# Designing a minibinder for an ABC transporter permease

The target was an ABC transporter permease, with this sequence: MKALEIPITDLDSIKKLIPHREPMIMVDSLLEFNDGEALVGFTILKDNIFLNNDEFSETGLIEHMAQAAALYIGFKNHTKEQSAKEGFIASIKKLNIQMLPKVDQVITTEVSIIHEIMHMSTVKLSTFSNGIEIANAQMNTVLKEDE

The starting minibinder had this sequence: MTFEEVMDKVKELLKDGFDGADEAARAVEAHKDPDERKWLKRLLITLLIAIEVLEAIAAGNPKDIDLDFRKYGYPLP

Structure prediction before any mutation:
Amino acid sequence: MKALEIPITDLDSIKKLIPHREPMIMVDSLLEFNDGEALVGFTILKDNIFLNNDEFSETGLIEHMAQAAALYIGFKNHTKEQSAKEGFIASIKKLNIQMLPKVDQVITTEVSIIHEIMHMSTVKLSTFSNGIEIANAQMNTVLKEDE
Amino acid sequence: MTFEEVMDKVKELLKDGFDGADEAARAVEAHKDPDERKWLKRLLITLLIAIEVLEAIAAGNPKDIDLDFRKYGYPLP
Repeated sequence: MKALEIPITDLDSIKKLIPHREPMIMVDSLLEFNDGEALVGFTILKDNIFLNNDEFSETGLIEHMAQAAALYIGFKNHTKEQSAKEGFIASIKKLNIQMLPKVDQVITTEVSIIHEIMHMSTVKLSTFSNGIEIANAQMNTVLKEDE
Repeated sequence: MTFEEVMDKVKELLKDGFDGADEAARAVEAHKDPDERKWLKRLLITLLIAIEVLEAIAAGNPKDIDLDFRKYGYPLP
């Protein structure tokens, strides 16, 4: 089996790293990966469930950021042959949204891991559109155990 | 109801805040397909989180929010 190499831009390969699927998957690429850091991409298509009047909602951004963190963890665990697991947002300590992106825009999110302990990760997230930061957050995410 | 019909119902019930949350949760739990119900639950939880965040911001907390959503991610006994 061929190892996944960065950048990962095909959605089928992304689906190997996280359990999320249509219509809830809100990431489509892993552009950079380093120890404790990742760059995640997402193109907002017209059938996206979080669009309101061609605008990607705050709910969509929150979900995208959580999935960007999950994608980092999924790639890290994939190299260790661990299964992809669904995560959930345990807490949000900070959230600033300066602008909502629109349909057909590409966003990129920088993931920075502050702490990882057991099934919990504390992450900082910064989302960009056209080189401009449009949102940032600090979250605690928890991986759900498979049943 | 189909997956899309439940999804649209949940989004409509929650568009103006928490008033429709109980009805939205019931619609999700009544959905028969377990894989589809999983994603409808994810949608519901993410919408509830967003409402809590947006209400905290609107309540005039000008610095940082600090919200805990573990109630949504843990099974209750």

All structures and binding outcomes described here are predictions, with no experimental measurements behind them.

## The binder's tail and the target strand

The binder bearing F to V at position 3 and P to N at position 77 was predicted to stick to the target better than the starting design. Binder F3 had rested on target P23, a contact that valine gave up. At the other end of the chain, proline had made no lasting contact, whereas N77 lay against target P19 and hydrogen-bonded to the backbone of target K85 and G87. An amide anchoring the tail could explain the gain, but neither substitution was tested alone. Both were carried forward.

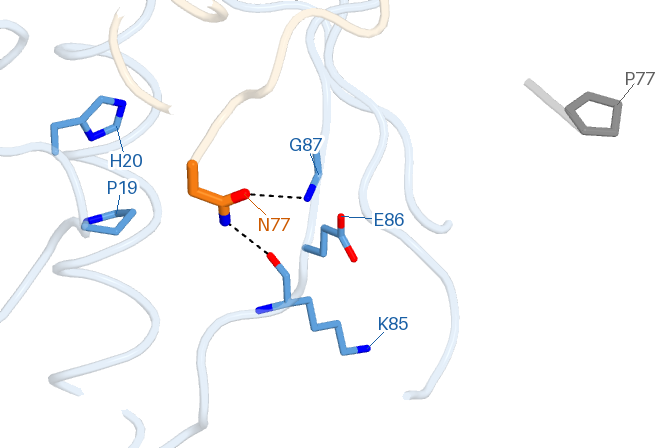
P to N at position 77 near target P19, K85 and G87, with the old side chain gray, the new one orange and target residues blue. Here and below, any dashes link polar atoms that lie close in one sampled model; the description keeps to bonds found in a majority of the models.

With L to M at position 76, predicted engagement with the target faded. Binder L76 had nestled among target A69, A70, I73, F88, I89 and T141. Methionine kept most of these neighbors and the backbone bond to target G87, but lost A69. Branched leucine may have fitted this largely nonpolar site better than a flexible, unbranched chain, and it stayed.

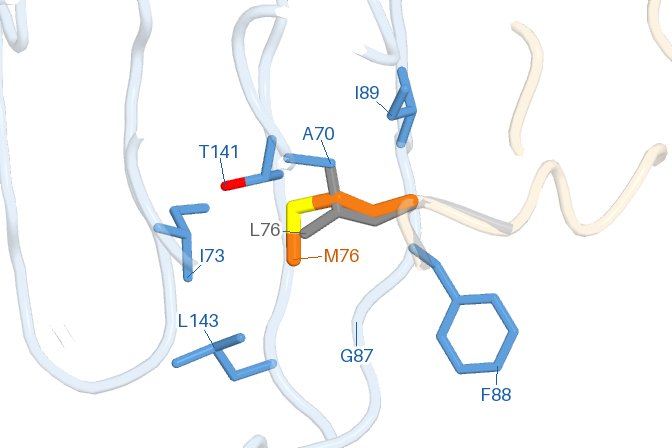
L to M at position 76, with target A70, I73, F88 and I89.

Following F to L at position 69, the complex showed greatly improved predicted binding. Both residues touched target S91 and I92 and paired with the backbone of target A90. The differences lay elsewhere: binder D64 gained backbone hydrogen bonds to target L95 and N96, and binder I49 met target I62, although binder T46 lost its bond to target E63. Removing the ring perhaps let the loop settle along the target strand. This mutant became the best design so far.

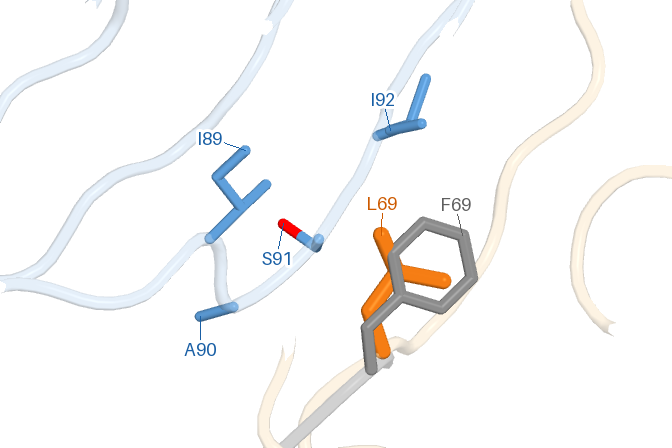
F to L at position 69, beside target I89 through I92.

Judged against the best design so far, W to Y at position 39 with D to E at position 68 conferred greatly diminished predicted binding. Binder W39, in helix 3, had covered target P23 and M24, while binder D68 had only grazed target A90 and S91. The mutant could not be placed reliably on the target, so no new contacts were available to explain the loss. Neither substitution was kept.

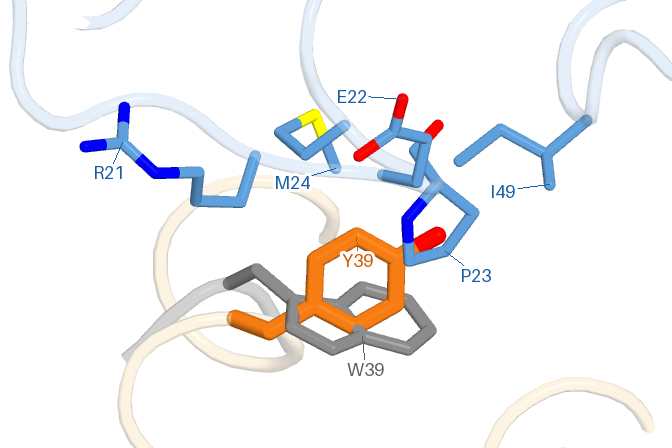
W to Y at position 39, overlaid on the earlier design's pose near target P23, M24 and I49.

The binder carrying K to Y at position 63 and I to W at position 65 was expected to hold the target less well than the best design so far. Tyrosine lost the lysine's faint contact with target L95 and N96. Tryptophan leaned on target K93 and L95 and kept the backbone bond to target K94, but not the one to L95. Binder D64 also lost its hydrogen bonds, suggesting that bulky neighbors disturbed the loop. The pair was dropped.

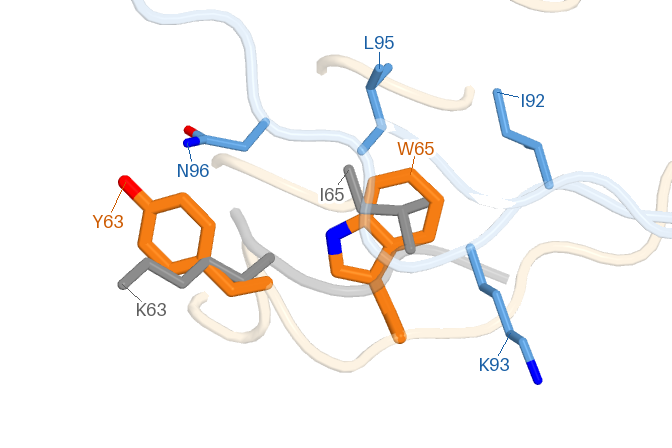
K to Y at position 63 and I to W at position 65, with target I92, K93, L95 and N96.

With L to V at position 69, predicted engagement intensified. Valine kept the backbone bond to target A90, while its packing moved from target S91 and I92 to I89, A90 and S91. Binder L67 lost its packing against target I92. Valine is compact and branches close to the backbone, which favors extended conformations and plausibly suited a segment lying along a strand. V69 joined the best design so far.

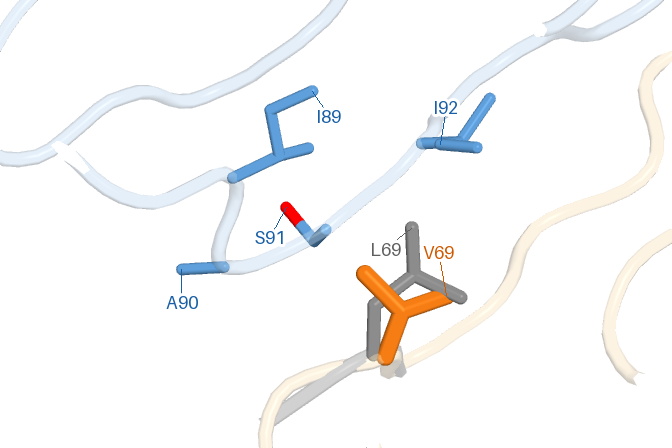
L to V at position 69, beside target I89 through I92.

Following D to M at position 66 and V to F at position 69, modelled binding was severely impaired. Methionine touched target S91 and K93 but lacked the aspartate's hydrogen bond to the backbone of target K94. Phenylalanine traded valine's packing against target I89 and A90 for I92, and binder D64 lost its bonds. The ring had already fared poorly here, though either substitution could have contributed. Both were discarded.

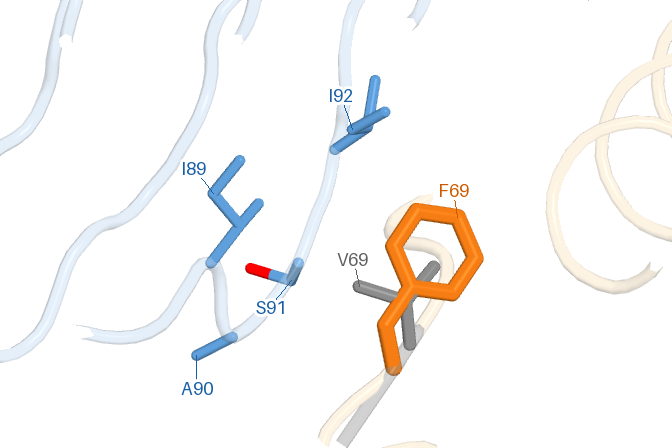
V to F at position 69, beside target I89 through I92.

Compared with the best design so far, V to N at position 69 gave much weaker predicted binding. Asparagine held no stable contact, losing both valine's packing and its backbone bond to target A90. Binder D64 shifted toward target K93 and K94, and binder I65 paired with target I92, as though the loop had slipped along the strand. Small size alone was apparently insufficient, and the nonpolar valine remained.

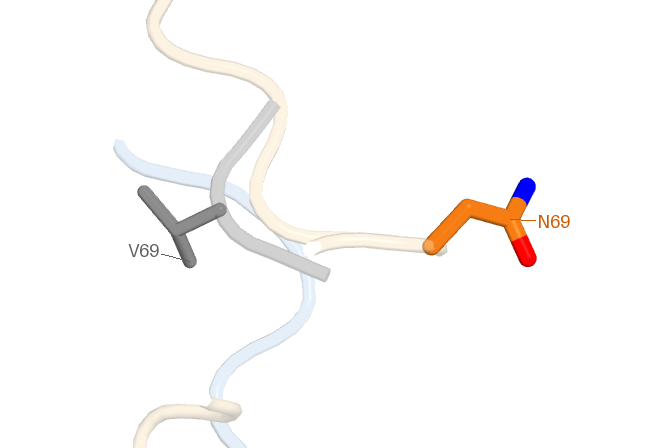
V to N at position 69, with no target residue close enough to be drawn.

The binder bearing D to E at position 66 was predicted to stick far less well. Aspartate had lain against target K93 and bonded to the backbone of target K94. Glutamate still touched K93 but bonded to target S91 and N140 instead, while binder D64 lost its hold on target L95 and N96. Since the charge was unchanged, the extra length probably drew the loop toward different partners. D66 was retained.

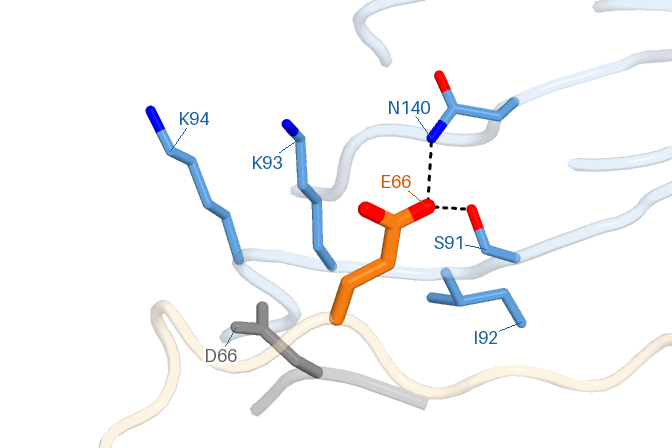
D to E at position 66, with target S91, K93, K94 and N140.

## Helix 3 and the surface around target H20

With R to K at position 42 and P to S at position 62, predicted engagement weakened. Binder R42 had lain against target H20 and M24 and formed a salt bridge with target E63. Lysine kept that bridge and hydrogen-bonded to H20, but binder I49 lost target I62 and binder Y74 lost target A66. Serine, like proline, only brushed the target. The effects could not be separated in this mutant, which was set aside.

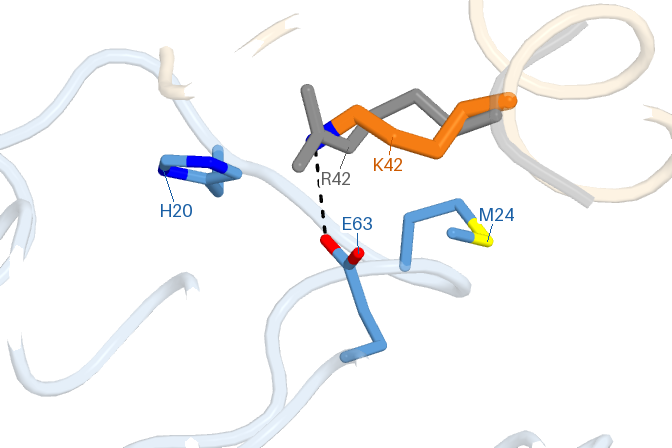
R to K at position 42, with target H20, M24 and E63.

After V to F at position 3 and N to Q at position 77, the complex showed impaired computed binding. Phenylalanine regained target P23. Glutamine still touched target P19 but lost the asparagine's hydrogen bonds to the backbone of target K85 and G87. A longer side chain may have put the amide out of position, although the accompanying substitution left the cause uncertain. Binder V3 and N77 stayed.

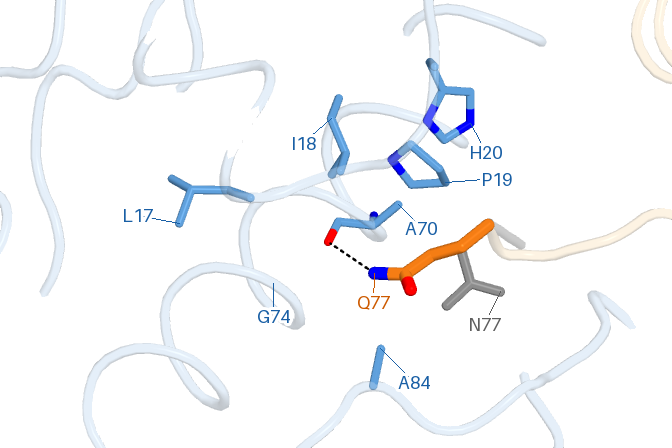
N to Q at position 77, with target residues including I18, P19 and H20.

Judged against the best design so far, A to F at position 50 diminished predicted binding. Alanine had sat against target T59, and the ring reached target E58 as well. However, binder I49 lost target I62, and binder V53 and D64 lost contacts with target L95. The larger residue may have wedged helix 3 away from the surface, so its added contact came at a cost. Alanine was kept.

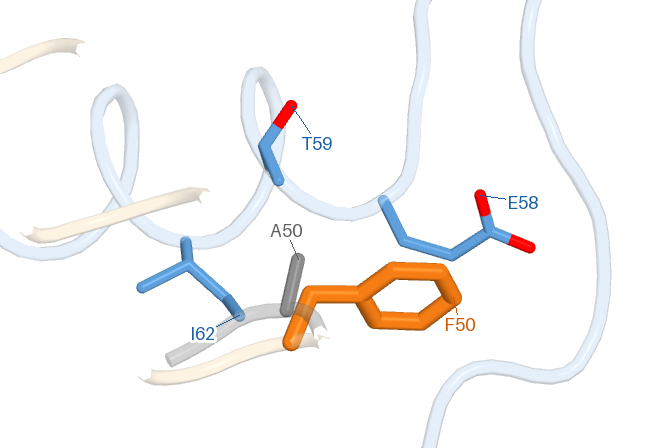
A to F at position 50, with target E58, T59 and I62.

The binder with R to K at position 42 alone was expected to hold the target far more weakly than the best design so far. Again the salt bridge to target E63 survived, while binder I49 and Y74 lost target I62 and A66, respectively. Positive charge seemed insufficient without arginine's reach and broad guanidinium group. The milder loss in the earlier pair hinted that binder S62 had compensated somewhat, though its contacts did not show how. R42 stayed.

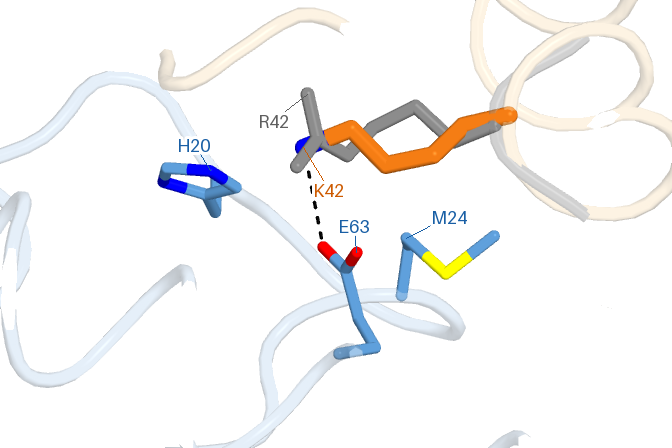
R to K at position 42 as a single substitution, with target H20, M24 and E63.

With L to Y at position 43, modelled engagement declined. Leucine had touched target F50, and tyrosine spread onto target M24 and I49 too. Meanwhile binder K11, in helix 1, exchanged its hydrogen bond to the backbone of target I49 for one to target N52. The ring perhaps crowded a patch that leucine already filled adequately, and it was not adopted.

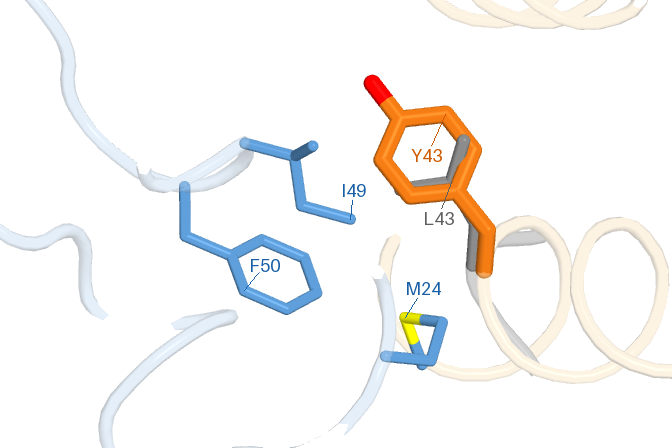
L to Y at position 43, with target M24, I49 and F50.

## The loop's aspartates

Following D to V at position 64, the complex showed sharply impaired predicted binding. Aspartate had bonded through its backbone to target L95 and N96, and through its side chain to N96. Valine merely rested against target K94. Its side chain cannot form hydrogen bonds, and the loss of the backbone bonds as well suggested that aspartate had helped position this stretch. D64 was kept.

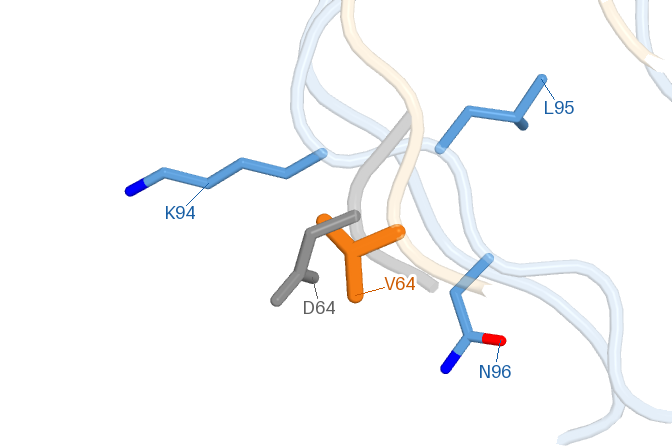
D to V at position 64, with target K94, L95 and N96.

Relative to the best design so far, D to T at position 68 conferred much poorer computed binding. Both residues only skimmed target A90 and S91, so the contacts did not explain the result. Aspartate might have supported the loop's own shape, and it remained in place.

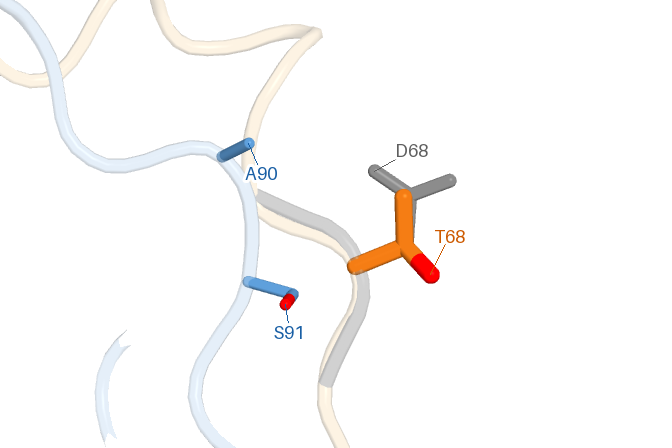
D to T at position 68, with target A90 and S91.

## The helix face over target M24 and F50

The binder bearing R to T at position 42 and K to T at position 63 was predicted to stick far worse. Binder T42 still touched target M24 but, being short and neutral, could not replace the salt bridge to target E63. Binder T63 lost the lysine's marginal contacts, and neighboring D64 lost its backbone bonds. A new hydrogen bond from binder T46 to target E63 apparently did not compensate. Either substitution could have done harm, and both were dropped.

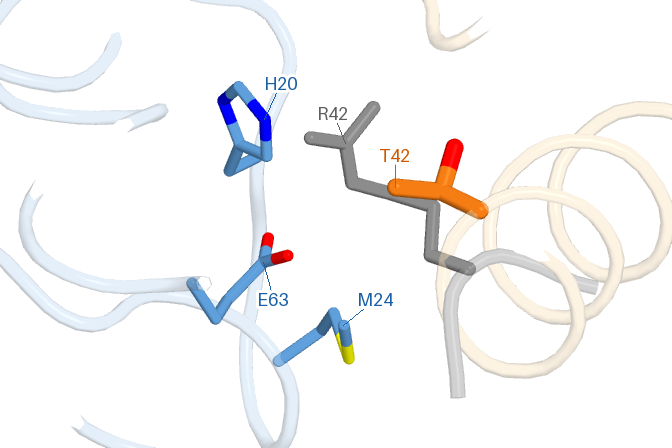
R to T at position 42, with target H20, M24 and E63.

With W to S at position 39 and L to F at position 47, predicted engagement fell steeply. Serine kept the tryptophan's contact with target M24 but lost target P23, while phenylalanine added target F50 to the leucine's contact with target T59. Removing the broad indole surface was a plausible cost, although crowding by the new ring could not be excluded. Neither substitution was carried forward.

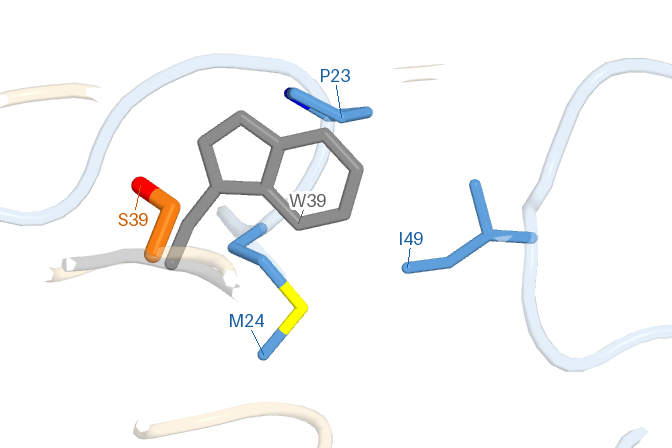
W to S at position 39, with target P23, M24 and I49.

Following L to F at position 43 and V to L at position 69, modelled binding was greatly impaired. Like tyrosine before it, binder F43 reached beyond target F50 to M24 and I49, and binder K11 lost its bond to the target backbone. Binder L69 gave up valine's packing against target I89 and A90 for I92. Both substitutions echoed less favorable choices seen earlier, so their costs may have combined. The pair was rejected.

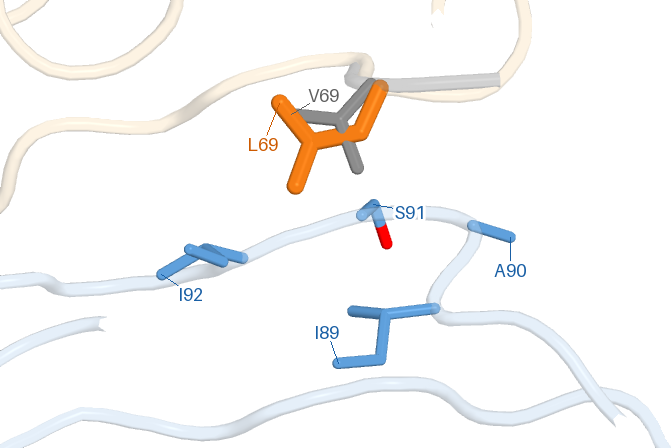
V to L at position 69, beside target I89 through I92.

## The whole interface

The best design overall carried F to V at position 3, F to V at position 69 and P to N at position 77, and was predicted to bind far better than the start, with a confidently modelled interface.

Its sequence was: MTVEEVMDKVKELLKDGFDGADEAARAVEAHKDPDERKWLKRLLITLLIAIEVLEAIAAGNPKDIDLDVRKYGYPLN

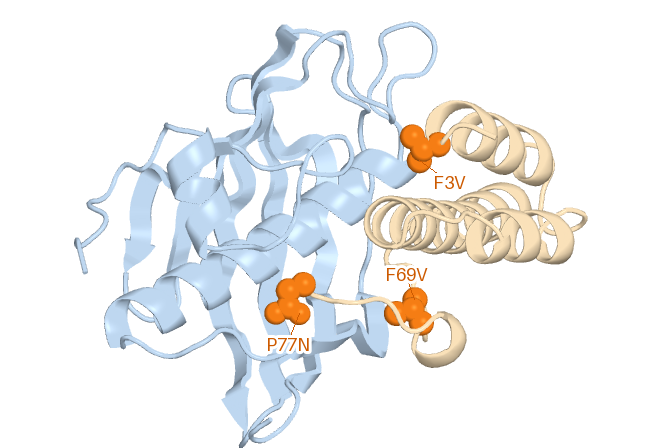
The final complex, with the target pale blue, the binder pale orange and side chains that differ from the start as orange spheres.

The predictions favored a binder whose loop and tail followed the target from G87 to N96 through backbone hydrogen bonds. Binder position 69 did best with a compact nonpolar residue: valine outranked leucine, leucine outranked phenylalanine, and polar asparagine fell far below valine. Aspartate was preferred at binder positions 64 and 66, where it made hydrogen bonds, and at 68 for unclear reasons. In the tail, leucine suited position 76, and asparagine at 77 bonded to the target backbone, though it was only assessed alongside substitutions at position 3.

On helix 3, the predictions favored arginine at position 42 opposite target E63, leucine at 43 against target F50, and a small alanine at 50 against target T59. Tryptophan at 39, over target P23 and M24, also appeared worth keeping, on the evidence of double mutants only. The predictions argued against aromatic rings at binder positions 43, 50 and 69, against assuming that residues of equal charge were interchangeable, and against gaining local contacts at the expense of the loop's backbone pairing.